User: What is the target, and where does the binder sit?

Target: MFRIVEESKVLDVNSPYSYLMWSKFFSNTSIVAETEDGEIIGFVSGFIQPEAPDTFFVWQVAVDSTYRGNGLATKLIHRILSQLKETEDVKYLEATVTPSNIPSSSLFRGMAKKYRANCAIFDCFTEEQFPTDDHEKELTYRIGPIQ

Starting binder: SREAWMEVIGEVRDGRGDMFEAMNKADHPEQVKLLREGVKEAAEVLGGDAEEFLAQTEELAKKPPSKESRREAMLLMIKFFNVKLAKDLARAAQ

The two are predicted to dock like this:
């Protein structure tokens, strides 16, 4: 039905951004899925955290609506973690999820179960940095350590 | 700081799923149009890189509609998302 196409060489932050502090942390940290006909049906993008290089942060997961419910997001995240572990000392997966985003919370709880890893959930903001008046809070899901 | 980049990510995330879906449903000429509009809207953040993305969309627009040209448009969109985020994060760190 579909194949996971490698990978990071198509999704690299390119050389015009090489002087930016963040550009090196986006390198080789994106992956796509495509059909046999070459249609892109999903992708995952993330980065290695500058302050915690053992932690891969997933900032975007997108799956075409007609392909949802087939575990594609799980397969994409698993594949990119496997690739990162070959060249980096990555042990943790993180993402932010709003409480109302049940599909995303289910995805990351399922990832923790898949890896038989702890799933820690905590507030991603301090009171001093944000007035909490009108913004839906995001929660950080931290999953690991992953063997 | 971690708090700074997490705030940026929370602010920029929500629109990208809509564009991915729209691009994936569109034919090739419409994909190019959507991508060019997104790049123009982000021009302040992208700075000089906006010109490079627009040049790439012009080259893409010259290609006939095909599975390959549609694939190329989607990959350029994903690159645009990543570059814009890296720029947003760099600005927040300053």

Advisor: The target is L-2,4-diaminobutyric acid acetyltransferase from Bacillaceae. Helices 1 and 4 of the 94-residue minibinder cover a site made mostly of strands and loops, including the target's Phe43, Phe47 and Trp59. All structures and binding outcomes here are computed, with no experiment behind them.

User: Binder Asp49, in helix 3, has no stable target contact. Does Asp49 to Glu impair binding?

Advisor: Yes, predicted binding is impaired. Glu makes no stable contact either, so the contacts leave this unexplained.

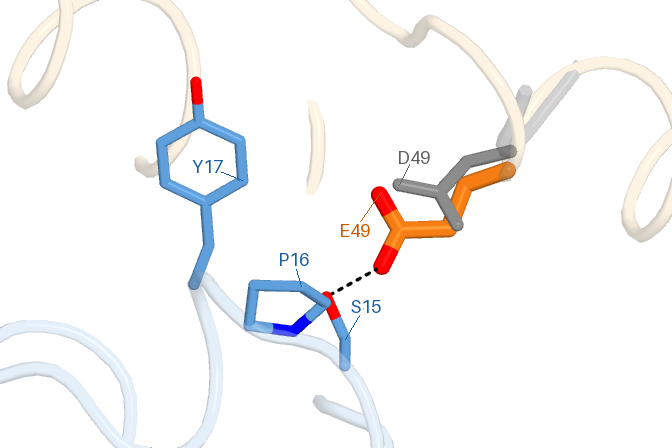
Asp49 to Glu, with the old side chain gray, the new one orange, and target Ser15, Pro16 and Tyr17 blue. Throughout, dashed lines are the polar contacts of just the one model drawn; some don't hold up in repeat predictions, and the text doesn't count them.

User: Binder Lys87, in helix 4, also lacks a lasting contact. How does Lys87 to Gly alter the interaction?

Advisor: The modelled interaction is essentially unaltered. Gly forms no contact, and the lysine seems dispensable.

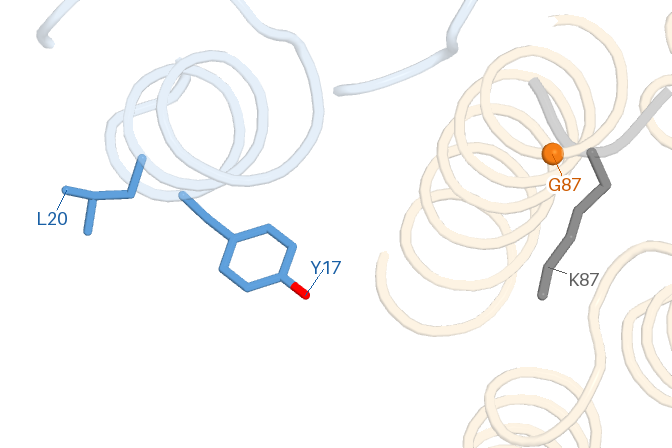
Lys87 to Gly, with target Tyr17 and Leu20.

User: Binder Gly10, in helix 1, grazes target Glu138. Before I order Gly10 to Arg, does it hurt binding?

Advisor: No, it is predicted to help. Arg packs against target Phe125 and Glu138, and binder Leu75 gains target Val32. A long, positive side chain probably suits this aromatic and acidic patch, and Arg also favors a helix more than Gly does. This mutant becomes the parent sequence.

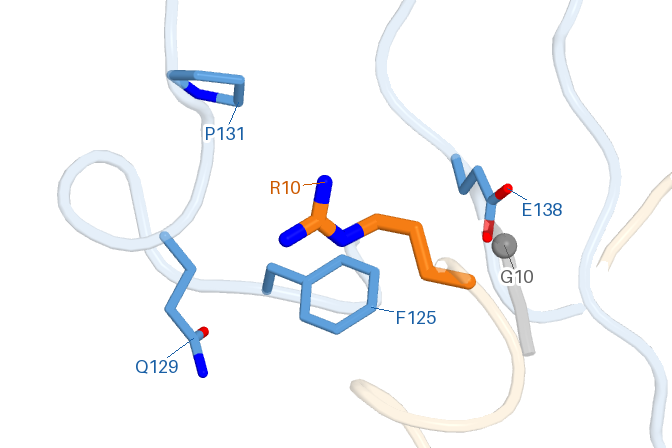
Gly10 to Arg, with target Phe125 and Glu138.

User: Binder Asn24, in helix 1, hydrogen-bonds to target Asp64 and the Ile40 backbone. Is Asn24 to Arg a gain, a loss or neutral?

Advisor: A large predicted loss, with no reliable bound arrangement. Despite the nearby acid, Arg is probably too long to reproduce Asn's close hydrogen bonds.

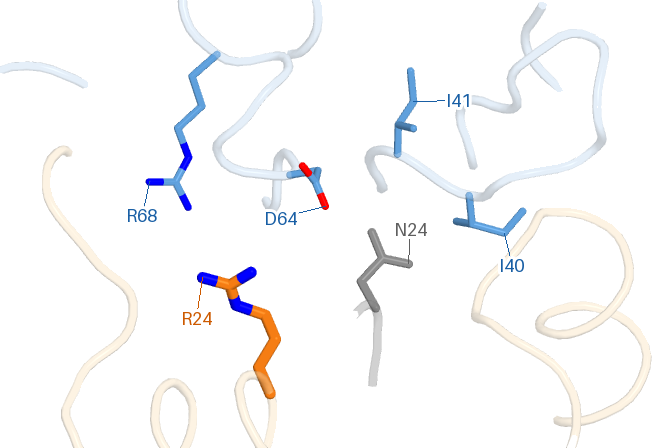
Asn24 to Arg, overlaid on the parent's pose, with target Ile40 and Asp64.

User: Binder Phe20, in helix 1, rests against target Ile41 to Phe43 and Ala62 to Asp64, while Ala93, in helix 4, brushes target Trp22. Is Phe20 to Val with Ala93 to Ser deleterious?

Advisor: Yes, severely so in the prediction, which cannot place the binder with confidence. Val probably cannot fill the ring's space, though the two substitutions are not separated.

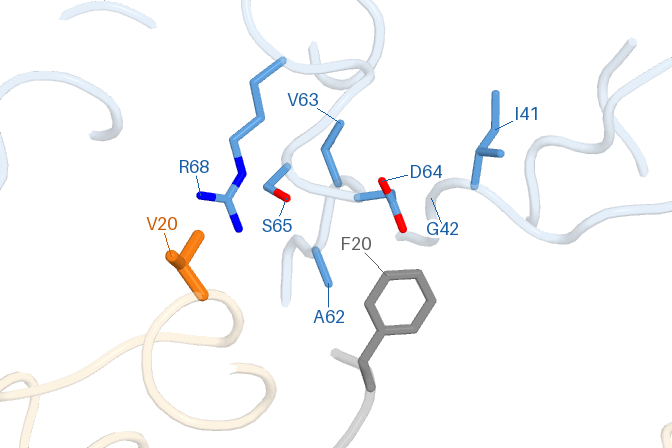
Phe20 to Val, overlaid on the parent's pose, with target Ile41, Gly42, Ala62 and Val63.

User: In helix 1, binder Arg2 hydrogen-bonds to target Gln49 and Glu51 and pairs with Glu94, while Arg16 lies against target Trp59 and Gln60. Does Arg2 to Tyr with Arg16 to Ala impair binding?

Advisor: No, it improves predicted binding. Tyr2 packs against target Cys124 and hydrogen-bonds to Thr140, and Ala16 keeps Trp59. The pose shifts: binder Val12 reaches target Trp59, and binder Trp5 trades target Gln49, Glu51 and Phe57 for Pro50. Helix 1 may sit better this way, but neither substitution alone can be credited. Both enter the parent sequence.

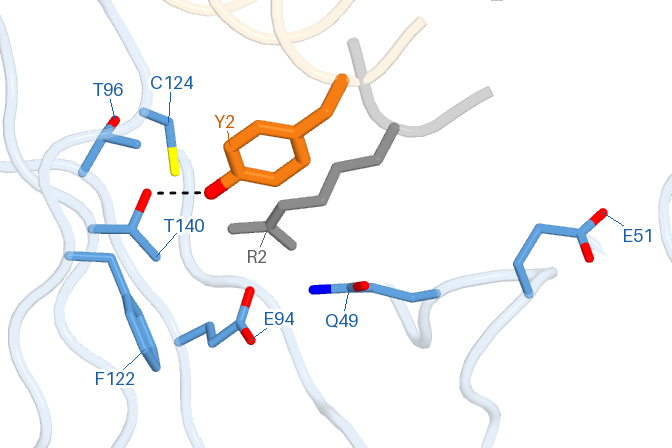
Arg2 to Tyr, with target Glu94, Cys124 and Thr140.

User: Binder Glu7, in helix 1, just reaches target Phe125. What does Glu7 to Val do to the interaction?

Advisor: The computed interaction stays about the same. Val packs against target Phe125 and Phe130, and binder Arg10 also reaches Phe130, but this extra packing apparently adds little.

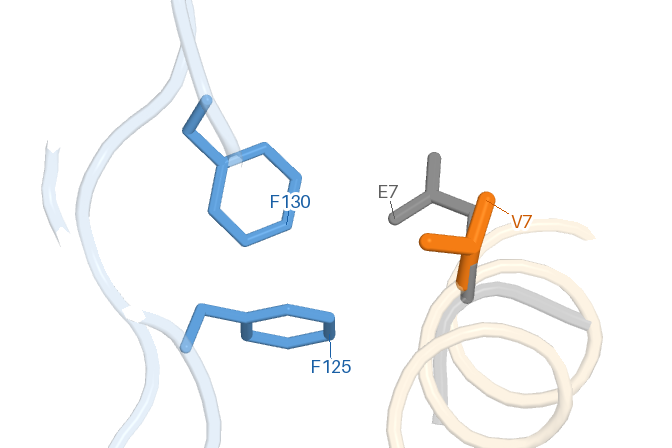
Glu7 to Val, with target Phe125 and Phe130.

User: Binder Glu3, in helix 1, touches target Phe125 and hydrogen-bonds to Gln129. Would ordering Glu3 to Asp cost me binding?

Advisor: No, it is predicted to be essentially neutral. The shorter Asp keeps Phe125 and loses the hydrogen bond, which therefore seems unimportant.

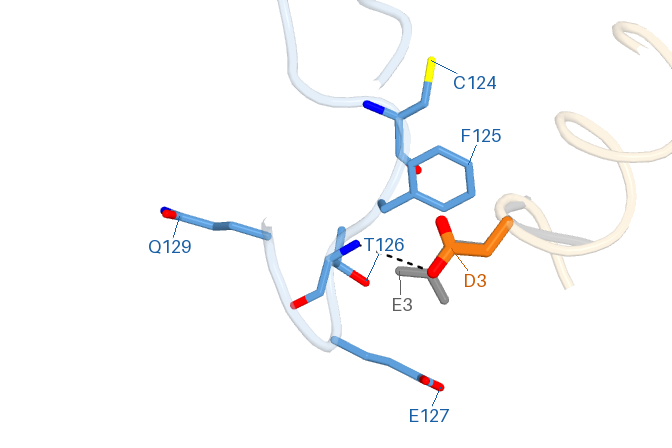
Glu3 to Asp, with target Phe125 and Gln129.

User: Binder Val12, in helix 1, leans on target Trp59. Label Val12 to Ala as gain, loss or neutral.

Advisor: A predicted loss. Ala still touches Trp59, but binder Asn82 loses target Asn28 and binder Leu85 loses target Phe47. Val's bulk may help seat both helices.

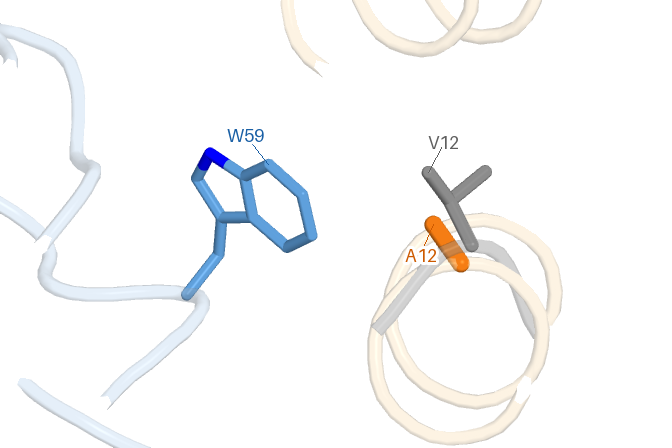
Val12 to Ala, with target Trp59.

User: In helix 4, binder Ala86 contacts target Phe26, and Ala93 skims target Tyr19. Is Ala86 to Leu with Ala93 to Gly deleterious?

Advisor: No, the pair is neutral in the model. Leu adds target Tyr19 to Phe26, while Gly has no stable contact. Binder Lys79 and Ala90 gain target Val10 and Trp22, respectively. This edge seems tolerant, although opposing effects could cancel.

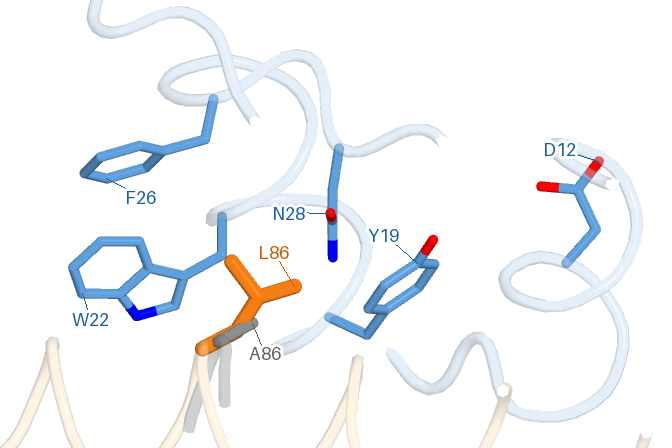
Ala86 to Leu, with target Tyr19 and Phe26.

User: Binder Glu7 lightly touches target Phe125, and binder Ala16 sits against target Trp59. Does Glu7 to Leu with Ala16 to Val impair binding?

Advisor: Yes, predicted binding is impaired. Leu reaches target Phe125 and Phe130, Val16 contacts target Phe43, Trp59 and Gln60, and binder Phe20 loses target Asp64. Since Val7 makes the same contacts as Leu7 harmlessly, crowding by the branched Val16 is the likelier cause, though it is not isolated.

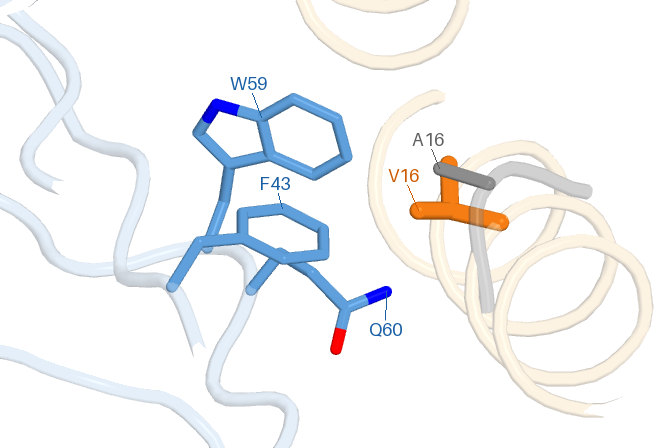
Ala16 to Val, with target Phe43, Trp59 and Gln60.

User: Binder Met74, in helix 4, packs against target Ile40. How does Met74 to Gln alter the interaction?

Advisor: The predicted strength hardly moves. Gln keeps that packing and hydrogen-bonds to Ile40's backbone, perhaps offsetting its greater polarity. Binder Phe20 exchanges target Asp64 for Ile40 and Ile41.

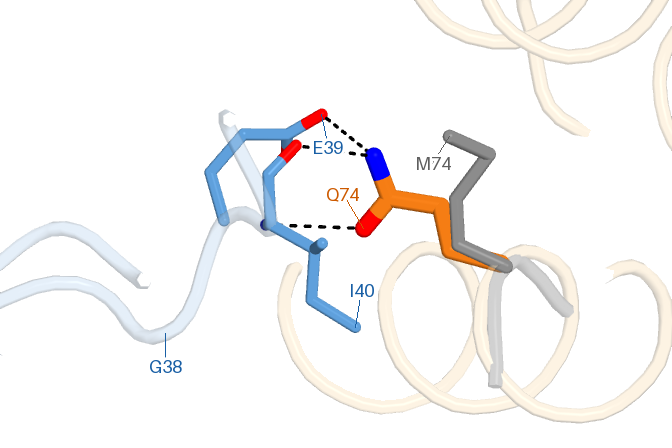
Met74 to Gln, with target Glu39 and Ile40.

User: Binder Lys87 now grazes target Asp12. If I order Lys87 to Arg, does binding suffer?

Advisor: No, it is expected to be about neutral. Arg only brushes target Ser15. Together with the Gly mutant, this suggests position 87 contributes little.

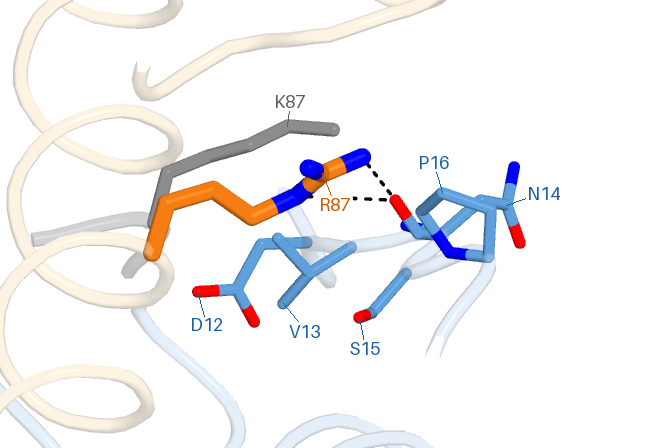
Lys87 to Arg, with target Asp12 and Ser15.

User: Binder Glu3 contacts target Phe125 and Gln129, and binder Asn82, in helix 4, hydrogen-bonds to target Asn28, Ser30 and Ser45. Is Glu3 to Tyr with Asn82 to Asp a gain, a loss or neutral?

Advisor: A computed loss. Tyr packs against target Phe125 and Gln129 and hydrogen-bonds to the latter's backbone. Asp82 keeps both serines and touches target Lys9, but loses Asn28. A charge may fit this polar network less well than an amide, though Tyr3 could also be responsible.

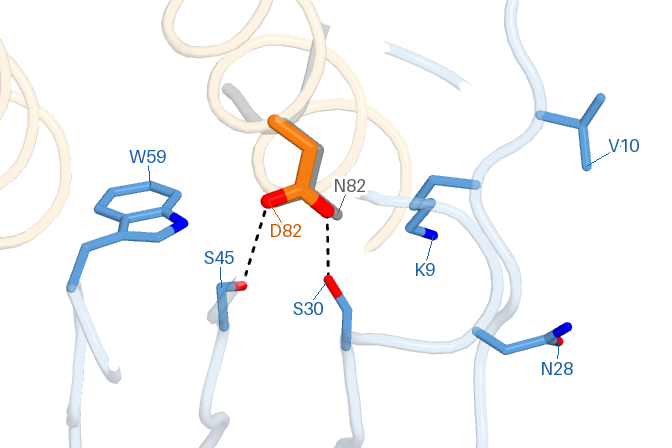
Asn82 to Asp, with target Lys9, Asn28, Ser30 and Ser45.

User: Binder Arg71, in helix 4, forms a salt bridge with target Glu34 and packs against Gly38 and Ile40. Is Arg71 to Gln deleterious?

Advisor: Yes, it is predicted to be deleterious. Gln keeps Ile40 but offers Glu34 only a hydrogen bond, and binder Trp5, Met6 and Leu85 each lose a contact. The charge pair probably helps anchor the binder.

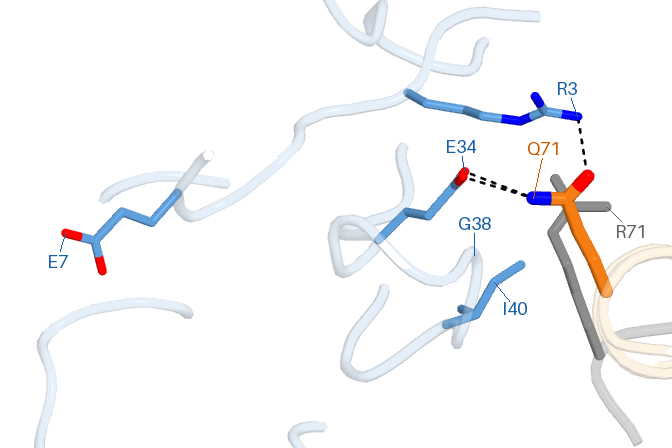
Arg71 to Gln, with target Glu34, Gly38 and Ile40.

User: Binder Tyr2 touches target Cys124 and hydrogen-bonds to Thr140. Does Tyr2 to Ser impair binding?

Advisor: No, predicted binding is left about intact. Ser merely skims target Phe125, and binder Ile9 loses target Phe47. The earlier paired gain thus probably owes more to removing one or both arginines than to the tyrosine ring.

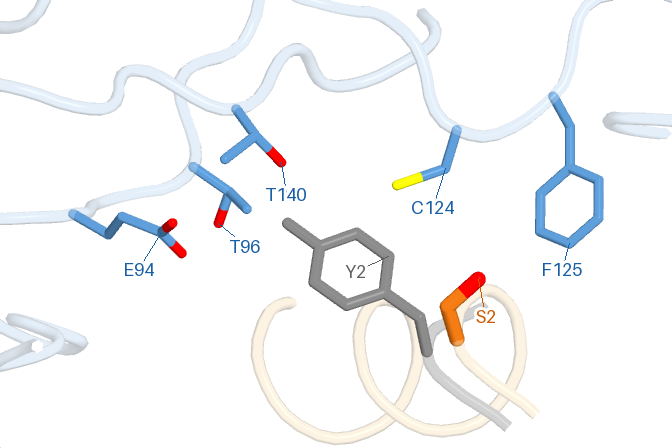
Tyr2 to Ser, with target Cys124, Phe125 and Thr140.

User: In helix 4, binder Arg70 forms a salt bridge with target Glu39, and Ala90 has no stable contact. How does Arg70 to Lys with Ala90 to Phe alter the interaction?

Advisor: The modelled interaction is much the same. Lys loses the salt bridge, while Phe packs against target Ser18, Tyr19 and Trp22. Binder Arg13 and Asn82 also lose target Thr96 and Asn28, respectively, so gains and losses may cancel.

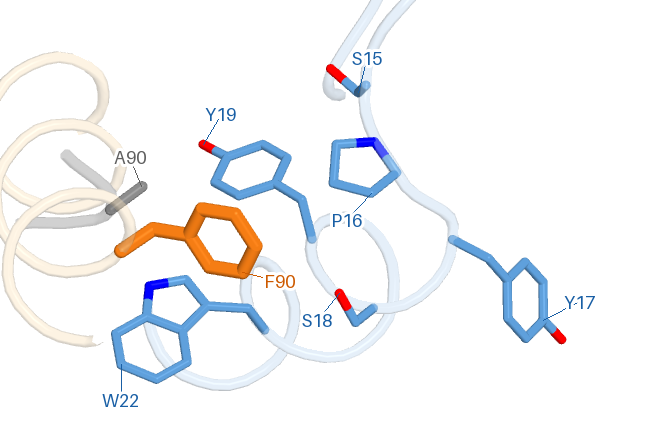
Ala90 to Phe, with target Ser18, Tyr19 and Trp22.

User: Which design is best overall?

Advisor: The one carrying Arg2 to Tyr, Gly10 to Arg and Arg16 to Ala. It is predicted to bind far better than the starting binder, with a confidently modelled interface.

Final binder: SYEAWMEVIREVRDGAGDMFEAMNKADHPEQVKLLREGVKEAAEVLGGDAEEFLAQTEELAKKPPSKESRREAMLLMIKFFNVKLAKDLARAAQ

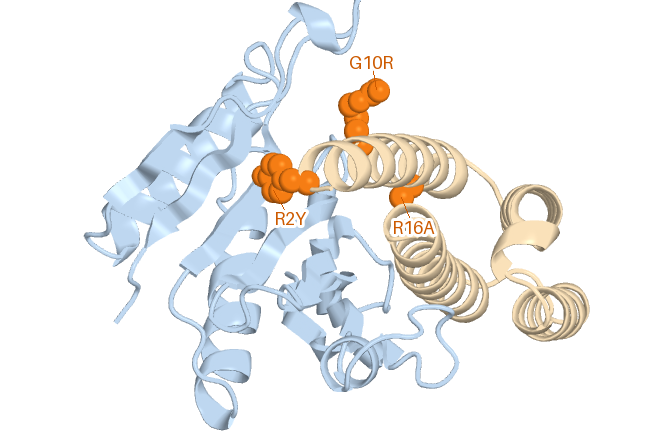
The final complex, with the target pale blue, the binder pale orange and the changed side chains as orange spheres.

User: What does this target want from a binder?

Advisor: The predictions favor a hydrophobic center. Binder Trp5, Ile9, Val12, Ile78, Leu85 and Leu89 cover the target's aromatic residues, including Phe43, Phe47 and Trp59. Position 12 prefers Val to Ala. Paired substitutions suggest, less firmly, a large ring at 20 and a small side chain at 16.

Around that center, they favor Arg at binder 10, near target His135 and Glu138, and at binder 71, paired with target Glu34. Binder Arg13 also pairs with target Glu138, though it is never varied. Compact amides suit binder 24, facing target Asp64, and probably binder 82, facing target Asn28, Ser30 and Ser45.

Binder positions 2, 3, 7, 74 and 87 each tolerate some change, and extra contacts alone bring no dependable predicted gain. The predictions argue most strongly against Arg at 24 and the pair that shrinks Phe20. They also disfavor Ala at 12, Gln at 71, the pairs containing Val16 or Asp82, and, for no evident reason, Glu at 49.